# Designing a minibinder for a HEPN domain-containing protein

The target is a HEPN domain-containing protein from Burkholderiaceae.

Target sequence: MSITINDLVTLAGQLANGATEQEWRSAASRAYYADFHKALEVADGCLPVYNVVMGEHERLTERLKKQGNKGKSLAYVLIDHKKVRTRADYKLTKAFTQADATDLIALCPAFFQQADDFYNFVTAQSGTGP

Starting binder: MRSLSKEEILEVLRRNPELARVVEENPILNNIFQYVLRSNPEDASILRRAIRLARRYGSEDAQVLIRFFERLLREVQ

In silico complex, binder last:
């Protein structure tokens, strides 16, 4: 059995529409993982294997940072979105609102486009034109 | 309701050089800028969200972006 990146976004939207803070926190977590998996998918599709021993999130962002300005930009946005997820999952006494969740979800399409633009940029550099 | 084309975005940046510097130099502010223009820069709720997101950073550069969005917000209200 398997799920898709879009399944994560759909679940995030359903949870963010809930009435409770725990649903909003869970929504933010699912939205971040949609971003994470999108960035991982494009990295695996166009970058060399990066087998450094570290946490999965840090390994991905370090791998992206090695890829010039577009790679650094994608990594920095992912790190920024991760901060929202970290507050949602680990900072139980910090405030977390429905807007924190819905705002993060609203940014997913722009992040996905940035990831696709990164993929297209990298593959165009290694291609030979038409 | 529509997003802006790449050419339309470049024209906005050409007419707003301080904005161009800010979004070109800051990936997070650029991500917020792209969110607005990809979604609908004439939608008040999108503009208000973008202003809220930009305020989290509190820098002078974020204020450049906020002022641009506040100008757009005034035009649609």
């Amino acid at each position: 059995m398997s799920i898709t990146i879009n399944d994560l976004v759909t679940l995030a939207g359903q949870l963010a529409n809930g009435a409770t803070e725990q649903e909003w926190r869970s929504a933010a977590s699912r939205a971040y993982y949609a971003d994470f998996h999108k960035a991982l998918e494009v990295a695996d599709g166009c970058l060399p294997v990066y087998n450094v021993v570290m946490g999965e999130h840090e390994r991905l962002t370090e791998r992206l940072k090695k890829q010039g300005n577009k790679g650094k930009s994608l990594a920095y946005v992912l790190i920024d979105h991760k901060k929202v997820r970290t507050r949602a999952d680990y900072k139980l006494t910090k405030a977390f609102t429905q807007a924190d969740a819905t705002d993060l979800i609203a940014l997913c399409p722009a992040f996905f486009q940035q990831a696709d633009d990164f993929y297209n940029f990298v593959t165009a550099q290694s291609g030979t034109g038409p | 309701m529509r997003s802006l084309s790449k050419e339309e975005i470049l024209e906005v940046l050409r007419r707003n050089p301080e904005l161009a510097r800010v979004v070109e130099e800051n990936p997070i502010l650029n991500n917020i800028f792209q969110y607005v223009l990809r979604s609908n820069p004439e939608d008040a709720s999108i503009l208000r969200r973008a202003i809220r997101l930009a305020r989290r950073y509190g820098s002078e550069d974020a204020q450049v972006l906020i002022r641009f969005f506040e100008r757009l917000l005034r035009e649609v209200q």

All structures and binding effects here are computed, and only experiments could confirm them.

## 1. Tyr35Phe

The starting binder is the first parent, meaning the best design so far. Its Tyr35, on helix 3, rests against target Ala106 and Leu107. What happens when Tyr35Phe removes the hydroxyl?

Result: Predicted affinity decreases, so the change is dropped. No reliable binding pose emerges. The hydroxyl may contribute something that the ring alone cannot.

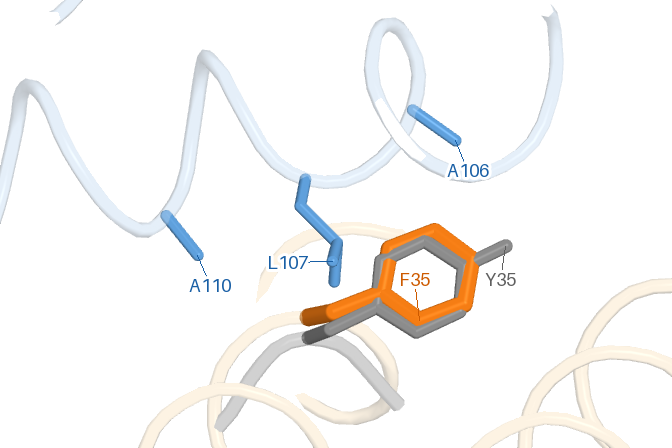
Tyr35Phe beside target Ala106, Leu107 and Ala110, with the old side chain gray, the new one orange and target residues blue. Dashes in these pictures mark polar contacts in a single prediction; only those that persist from model to model count as bonds in the text.

## 2. Tyr35Ile

Can isoleucine, branched and nonaromatic, replace the binder's Tyr35 against target Ala106 and Leu107?

Result: Tyr35Ile is predicted to impair binding severely, and tyrosine stays. The binder's placement is uncertain. Isoleucine probably lacks the reach and broad face of the ring.

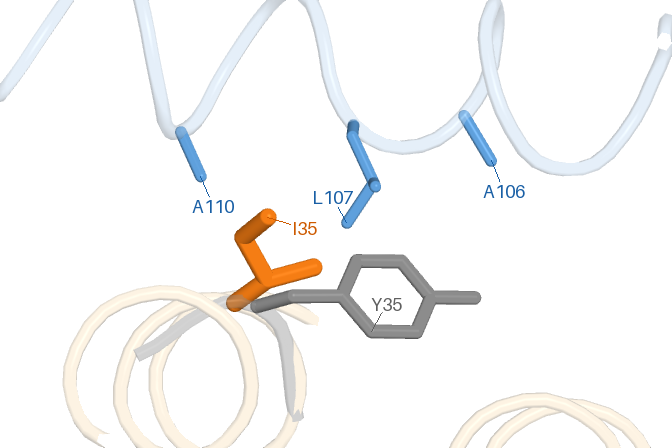
Tyr35Ile overlaid on the parent's pose, near target Ala106, Leu107 and Ala110.

## 3. Tyr35Leu

Leucine generally suits helices better than isoleucine does. How does Tyr35Leu fare at the same contact with target Ala106 and Leu107?

Result: Predicted affinity decreases sharply, and the parent stands. Again the model settles on no clear pose. Hydrophobicity and helix preference seem insufficient to replace tyrosine.

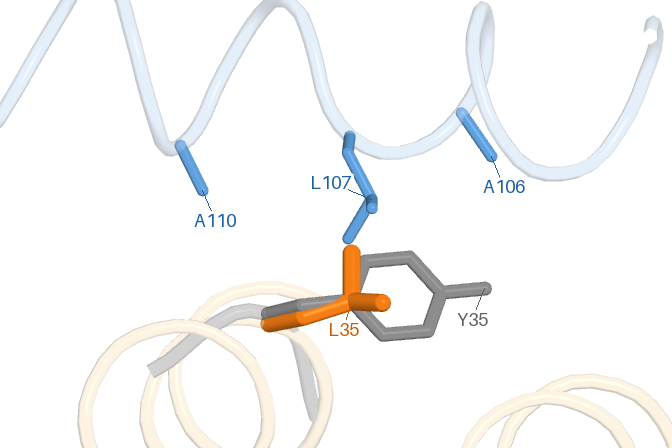
Tyr35Leu superimposed on the parent's pose, with target Ala106, Leu107 and Ala110.

## 4. Leu53Phe

On binder helix 4, Leu53 lies against target Asp103 and Leu107. What does the larger, aromatic side chain of Leu53Phe do?

Result: The change is predicted to impair binding greatly and is discarded. The complex cannot be modelled with confidence, but the ring may be too bulky for this space.

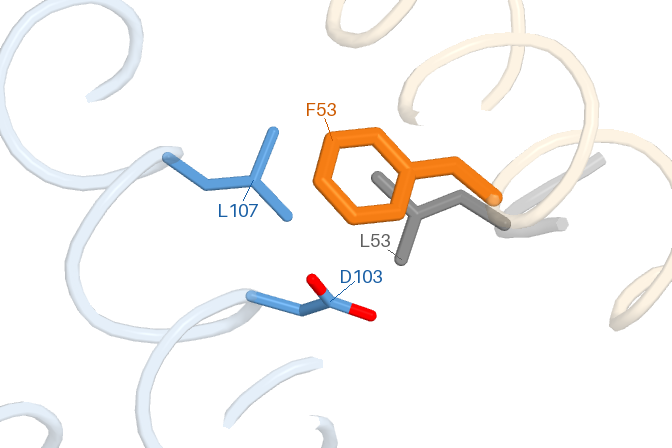
Leu53Phe next to target Asp103 and Leu107.

## 5. Arg52Met

The binder's Arg52 forms a salt bridge with target Asp103. Arg52Met keeps a long, flexible side chain but removes the charge. How does the design respond?

Result: There is a large decrease in predicted affinity, so arginine remains. No dependable pose is found. Methionine cannot form a salt bridge, which is the likely cost.

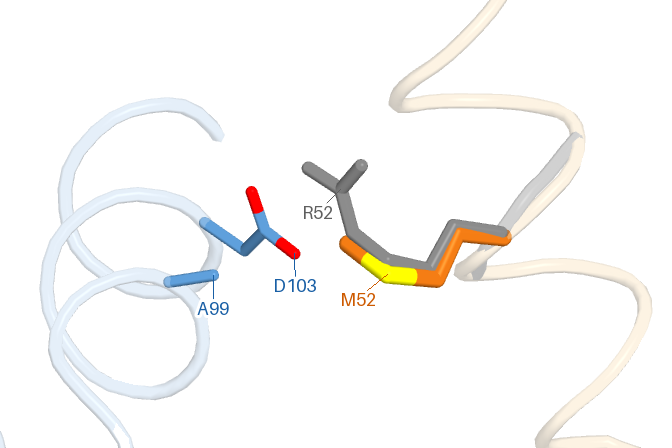
Arg52Met placed on the parent's pose, beside target Ala99 and Asp103.

## 6. Tyr57Arg

Tyr57, on binder helix 4, makes no consistent contact with the target. What follows when Tyr57Arg puts a positive charge there?

Result: Predicted affinity increases greatly, and this design becomes the parent. Arg57 forms a salt bridge with target Asp80. Its length and charge probably let it engage a carboxylate that the binder's Ile28 touches but cannot neutralize.

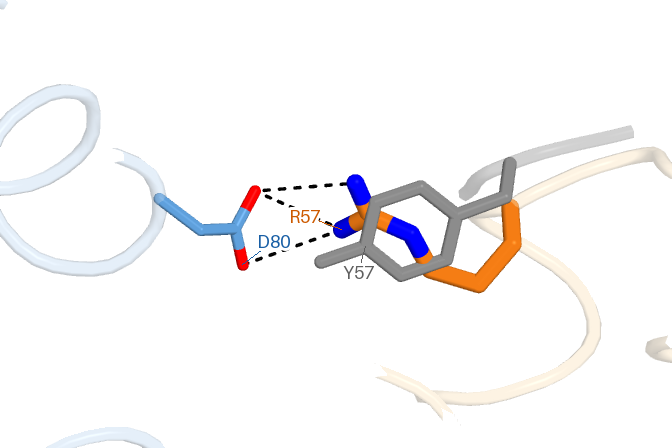
Tyr57Arg with target Asp80.

## 7. Ala44Pro

Ala44 sits early in binder helix 4, with no lasting target contact. Does Ala44Pro, which restricts the backbone, make a difference?

Result: Predicted affinity is essentially unchanged, and the parent keeps alanine. Proline does not engage the target either. It is often tolerated near the start of a helix, which may apply here.

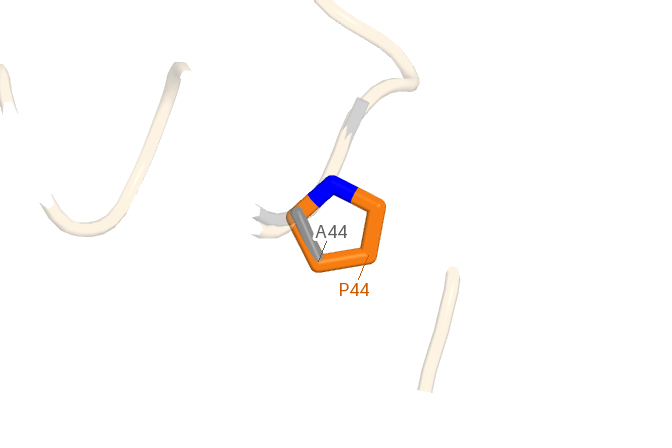
Ala44Pro, with no target residue near enough to show.

## 8. Arg49Pro

Further along that helix, Arg49 touches target Ala106 and Asp103, forming a salt bridge with the latter. What is the effect of Arg49Pro?

Result: Proline here is predicted to impair binding severely and is rejected. The binding arrangement is unresolved. The change removes a charge and probably distorts the helix, and this design cannot separate those effects.

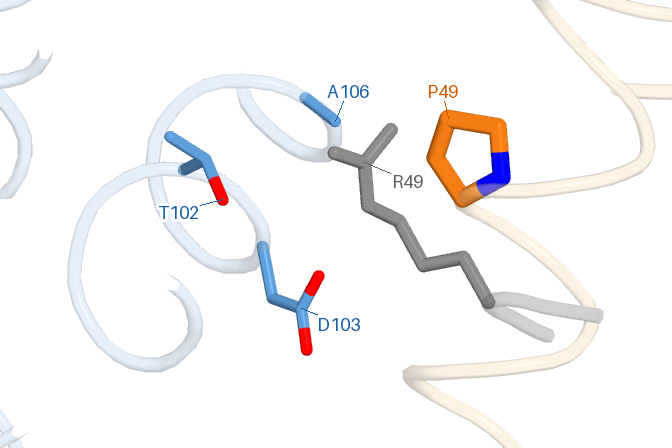
Arg49Pro near target Thr102, Asp103 and Ala106.

## 9. Arg52Glu

The binder's Arg52 still pairs with target Asp103. What happens when Arg52Glu reverses its charge?

Result: Predicted affinity decreases steeply, leaving the parent in place. Glu52 has no stable target contact, and its neighbours suffer too: binder Arg49 loses target Ala106, binder Leu53 loses target Leu107, and binder Arg56 loses a salt bridge to target Asp103. Replacing attraction with repulsion probably loosens this stretch of helix 4 from the target.

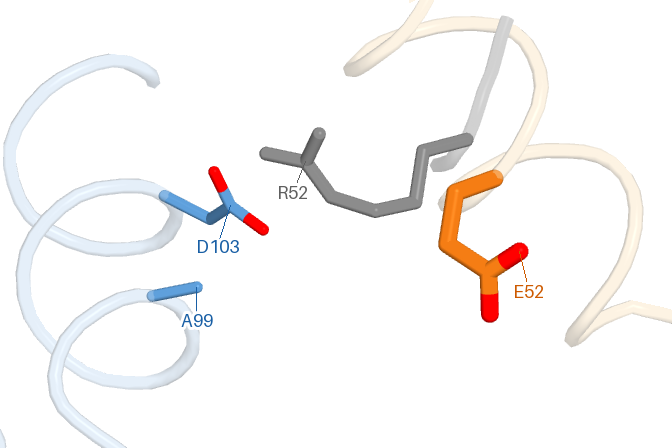
Arg52Glu beside target Ala99 and Asp103.

## 10. Leu53Arg

The binder's Leu53 touches both acidic Asp103 and hydrophobic Leu107 on the target. How does Leu53Arg suit this mixed setting?

Result: A large decrease in predicted affinity rules the change out. The model gives no trustworthy pose. Despite the nearby acid, arginine may be too long for the site and costly to shield from water.

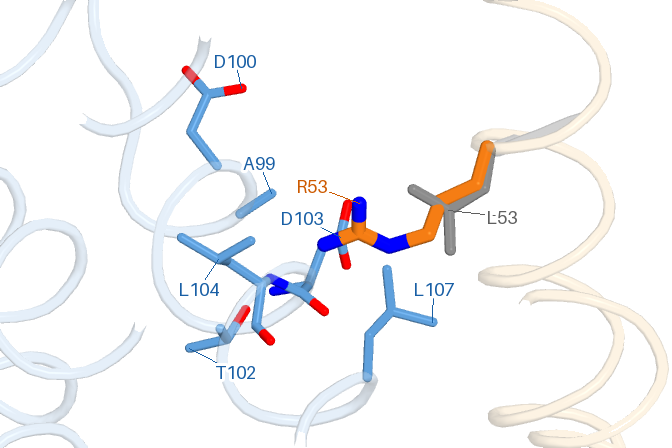
Leu53Arg overlaid on the parent's pose, among target residues including Asp100, Asp103, Leu104 and Leu107.

## 11. Pro27Met

Pro27, on binder helix 3, sits against target Ser73 and Tyr76. What comes of Pro27Met, which trades a compact ring for a flexible chain?

Result: The change is predicted to impair binding, so proline stays. Met27 keeps those contacts and adds target Lys72, while binder Ile28 gains target Val77 and binder Arg52 gains target Ala99. However, binder Asn31 loses a hydrogen bond to target His81, and binder Tyr35 and Arg38 lose target Ala106 and Gln113, respectively. Proline's rigidity may help position helix 3, outweighing the added contacts.

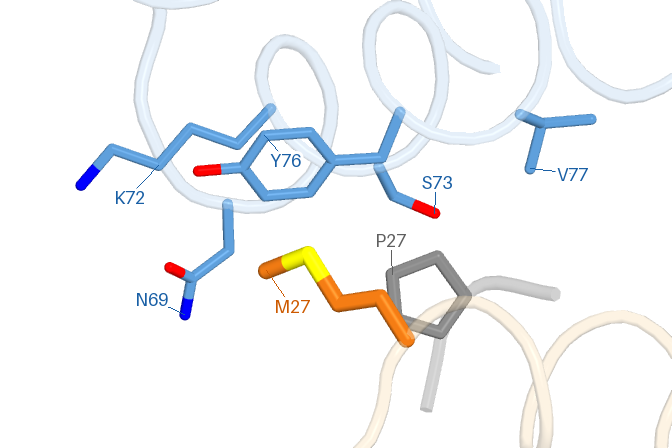
Pro27Met with target Asn69, Lys72, Ser73, Tyr76 and Val77.

## 12. Tyr35Phe with Arg57

The parent now carries Arg57, and its Tyr35 still meets target Ala106 and Leu107. How does Tyr35Phe fare in this background?

Result: Predicted affinity decreases greatly, and tyrosine is retained. Phe35 touches the same target residues, but the hydrogen bond from binder Asn31 to target His81 disappears. The hydroxyl may help seat the helix, although the contacts do not show how.

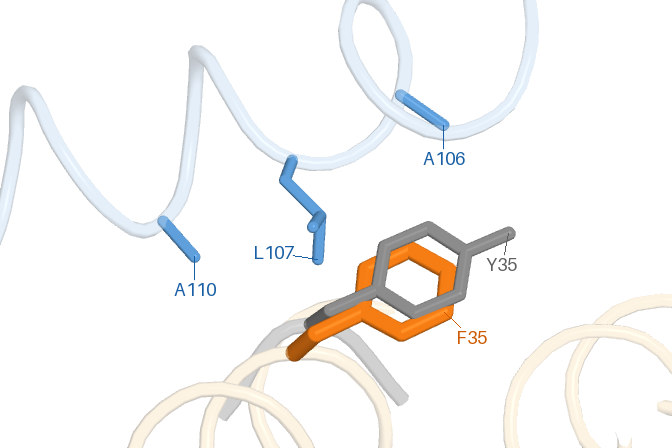
Tyr35Phe alongside target Ala106, Leu107 and Ala110.

## 13. Leu53Val

Leu53Val shortens the binder side chain that meets target Asp103 and Leu107. Does a smaller hydrophobic residue alter the prediction?

Result: Predicted affinity holds about level, and the parent keeps leucine. Val53 touches Asp103 but no longer reaches Leu107. Set beside phenylalanine and arginine, this suggests that the site tolerates shrinking better than growing.

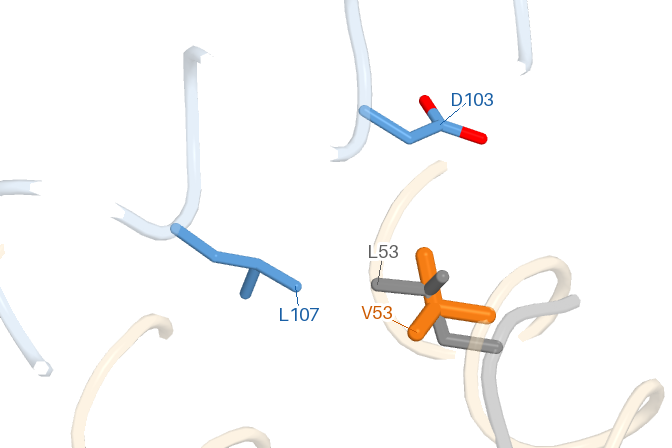
Leu53Val near target Asp103 and Leu107.

## 14. Arg52His

Can the polar ring introduced by Arg52His stand in for the binder arginine that pairs with target Asp103?

Result: Histidine is predicted to impair binding strongly and is not kept. The pose is uncertain. Histidine is shorter and mostly uncharged at neutral pH, so, like methionine and glutamate, it probably fails to offer Asp103 a positive partner.

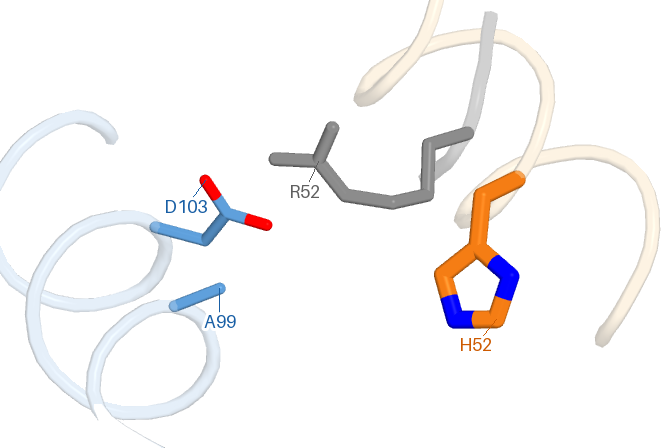
Arg52His next to target Ala99 and Asp103.

## 15. Arg56Lys

In the parent, Arg56 on helix 4 forms salt bridges with target Asp100 and Asp103. What happens when Arg56Lys carries the same charge on a smaller group?

Result: Predicted affinity increases, and Lys56 joins Arg57 in the new parent. Lysine pairs only with Asp100, so the contacts alone do not explain the gain. It may ease crowding among the binder's arginines around Asp103.

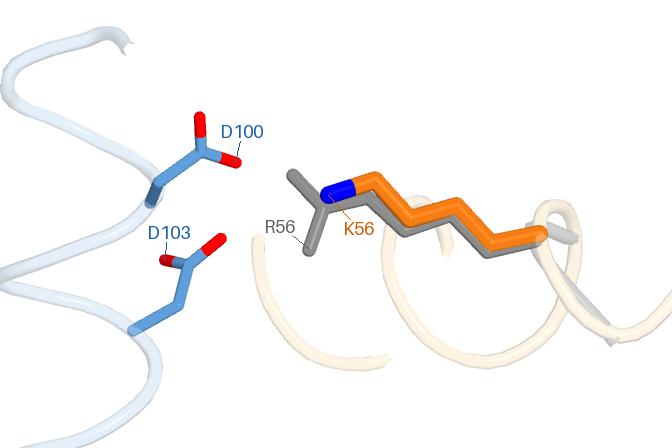
Arg56Lys with target Asp100 and Asp103.

## 16. Asn31Leu

Asn31, on binder helix 3, lies against target Val77. How does Asn31Leu, a hydrophobic replacement of similar size, affect the design?

Result: The change is predicted to improve binding and is carried forward. Leu31 keeps Val77 and also reaches target Leu107, Ala110 and Phe111, while binder Ile28 gains contact with Val77. Leucine's side chain cannot hydrogen bond to target His81, but filling this hydrophobic patch probably more than compensates.

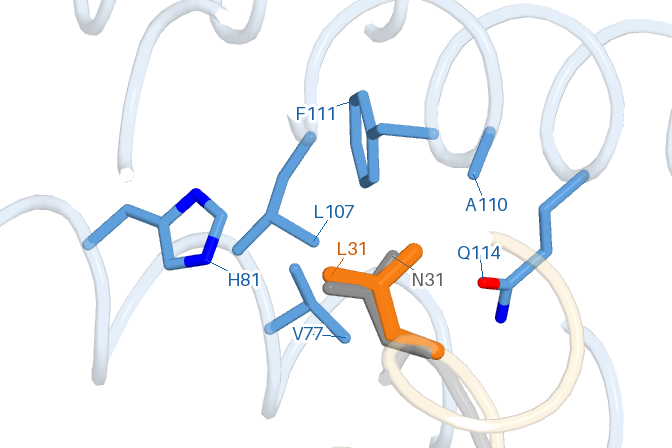
Asn31Leu among target Val77, His81, Leu107, Ala110, Phe111 and Gln114.

## The best design

The highest-ranked design combines Asn31Leu, Arg56Lys and Tyr57Arg. Its predicted affinity is far greater than the starting binder's, and its interface is modelled with confidence.

Final binder: MRSLSKEEILEVLRRNPELARVVEENPILNLIFQYVLRSNPEDASILRRAIRLARKRGSEDAQVLIRFFERLLREVQ

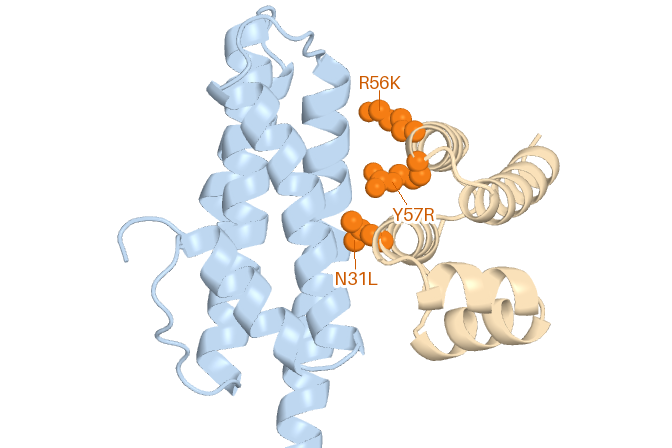
The whole final complex, with the target pale blue, the binder pale orange and side chains that differ from the start as orange spheres.

## What this target wants from a binder

The predictions favor mainly hydrophobic packing from binder helix 3. Leucine at 31 suits the patch formed by target Val77, Leu107, Ala110 and Phe111. Tyrosine is preferred at 35, against target Ala106 and Leu107, and proline at 27, against target Ser73 and Tyr76. Binder Ile28 and Arg38 also touch the target, but no design tests them.

On binder helix 4, the predictions favor positive side chains facing the target's acids: arginines at 49 and 52 for Asp103, lysine at 56 for Asp100, and arginine at 57 for Asp80. Amid these charges, position 53 does best with a modest hydrophobic residue, either leucine or valine.

The models argue against bulky or positive residues at binder position 53, losing the positive charge at 52, proline at 49, methionine at 27, and replacing Tyr35 with a purely hydrophobic residue, even phenylalanine. Added contacts alone are a poor guide, since predicted affinity appears to depend on how well each side chain matches its surroundings while preserving the rest of the interface.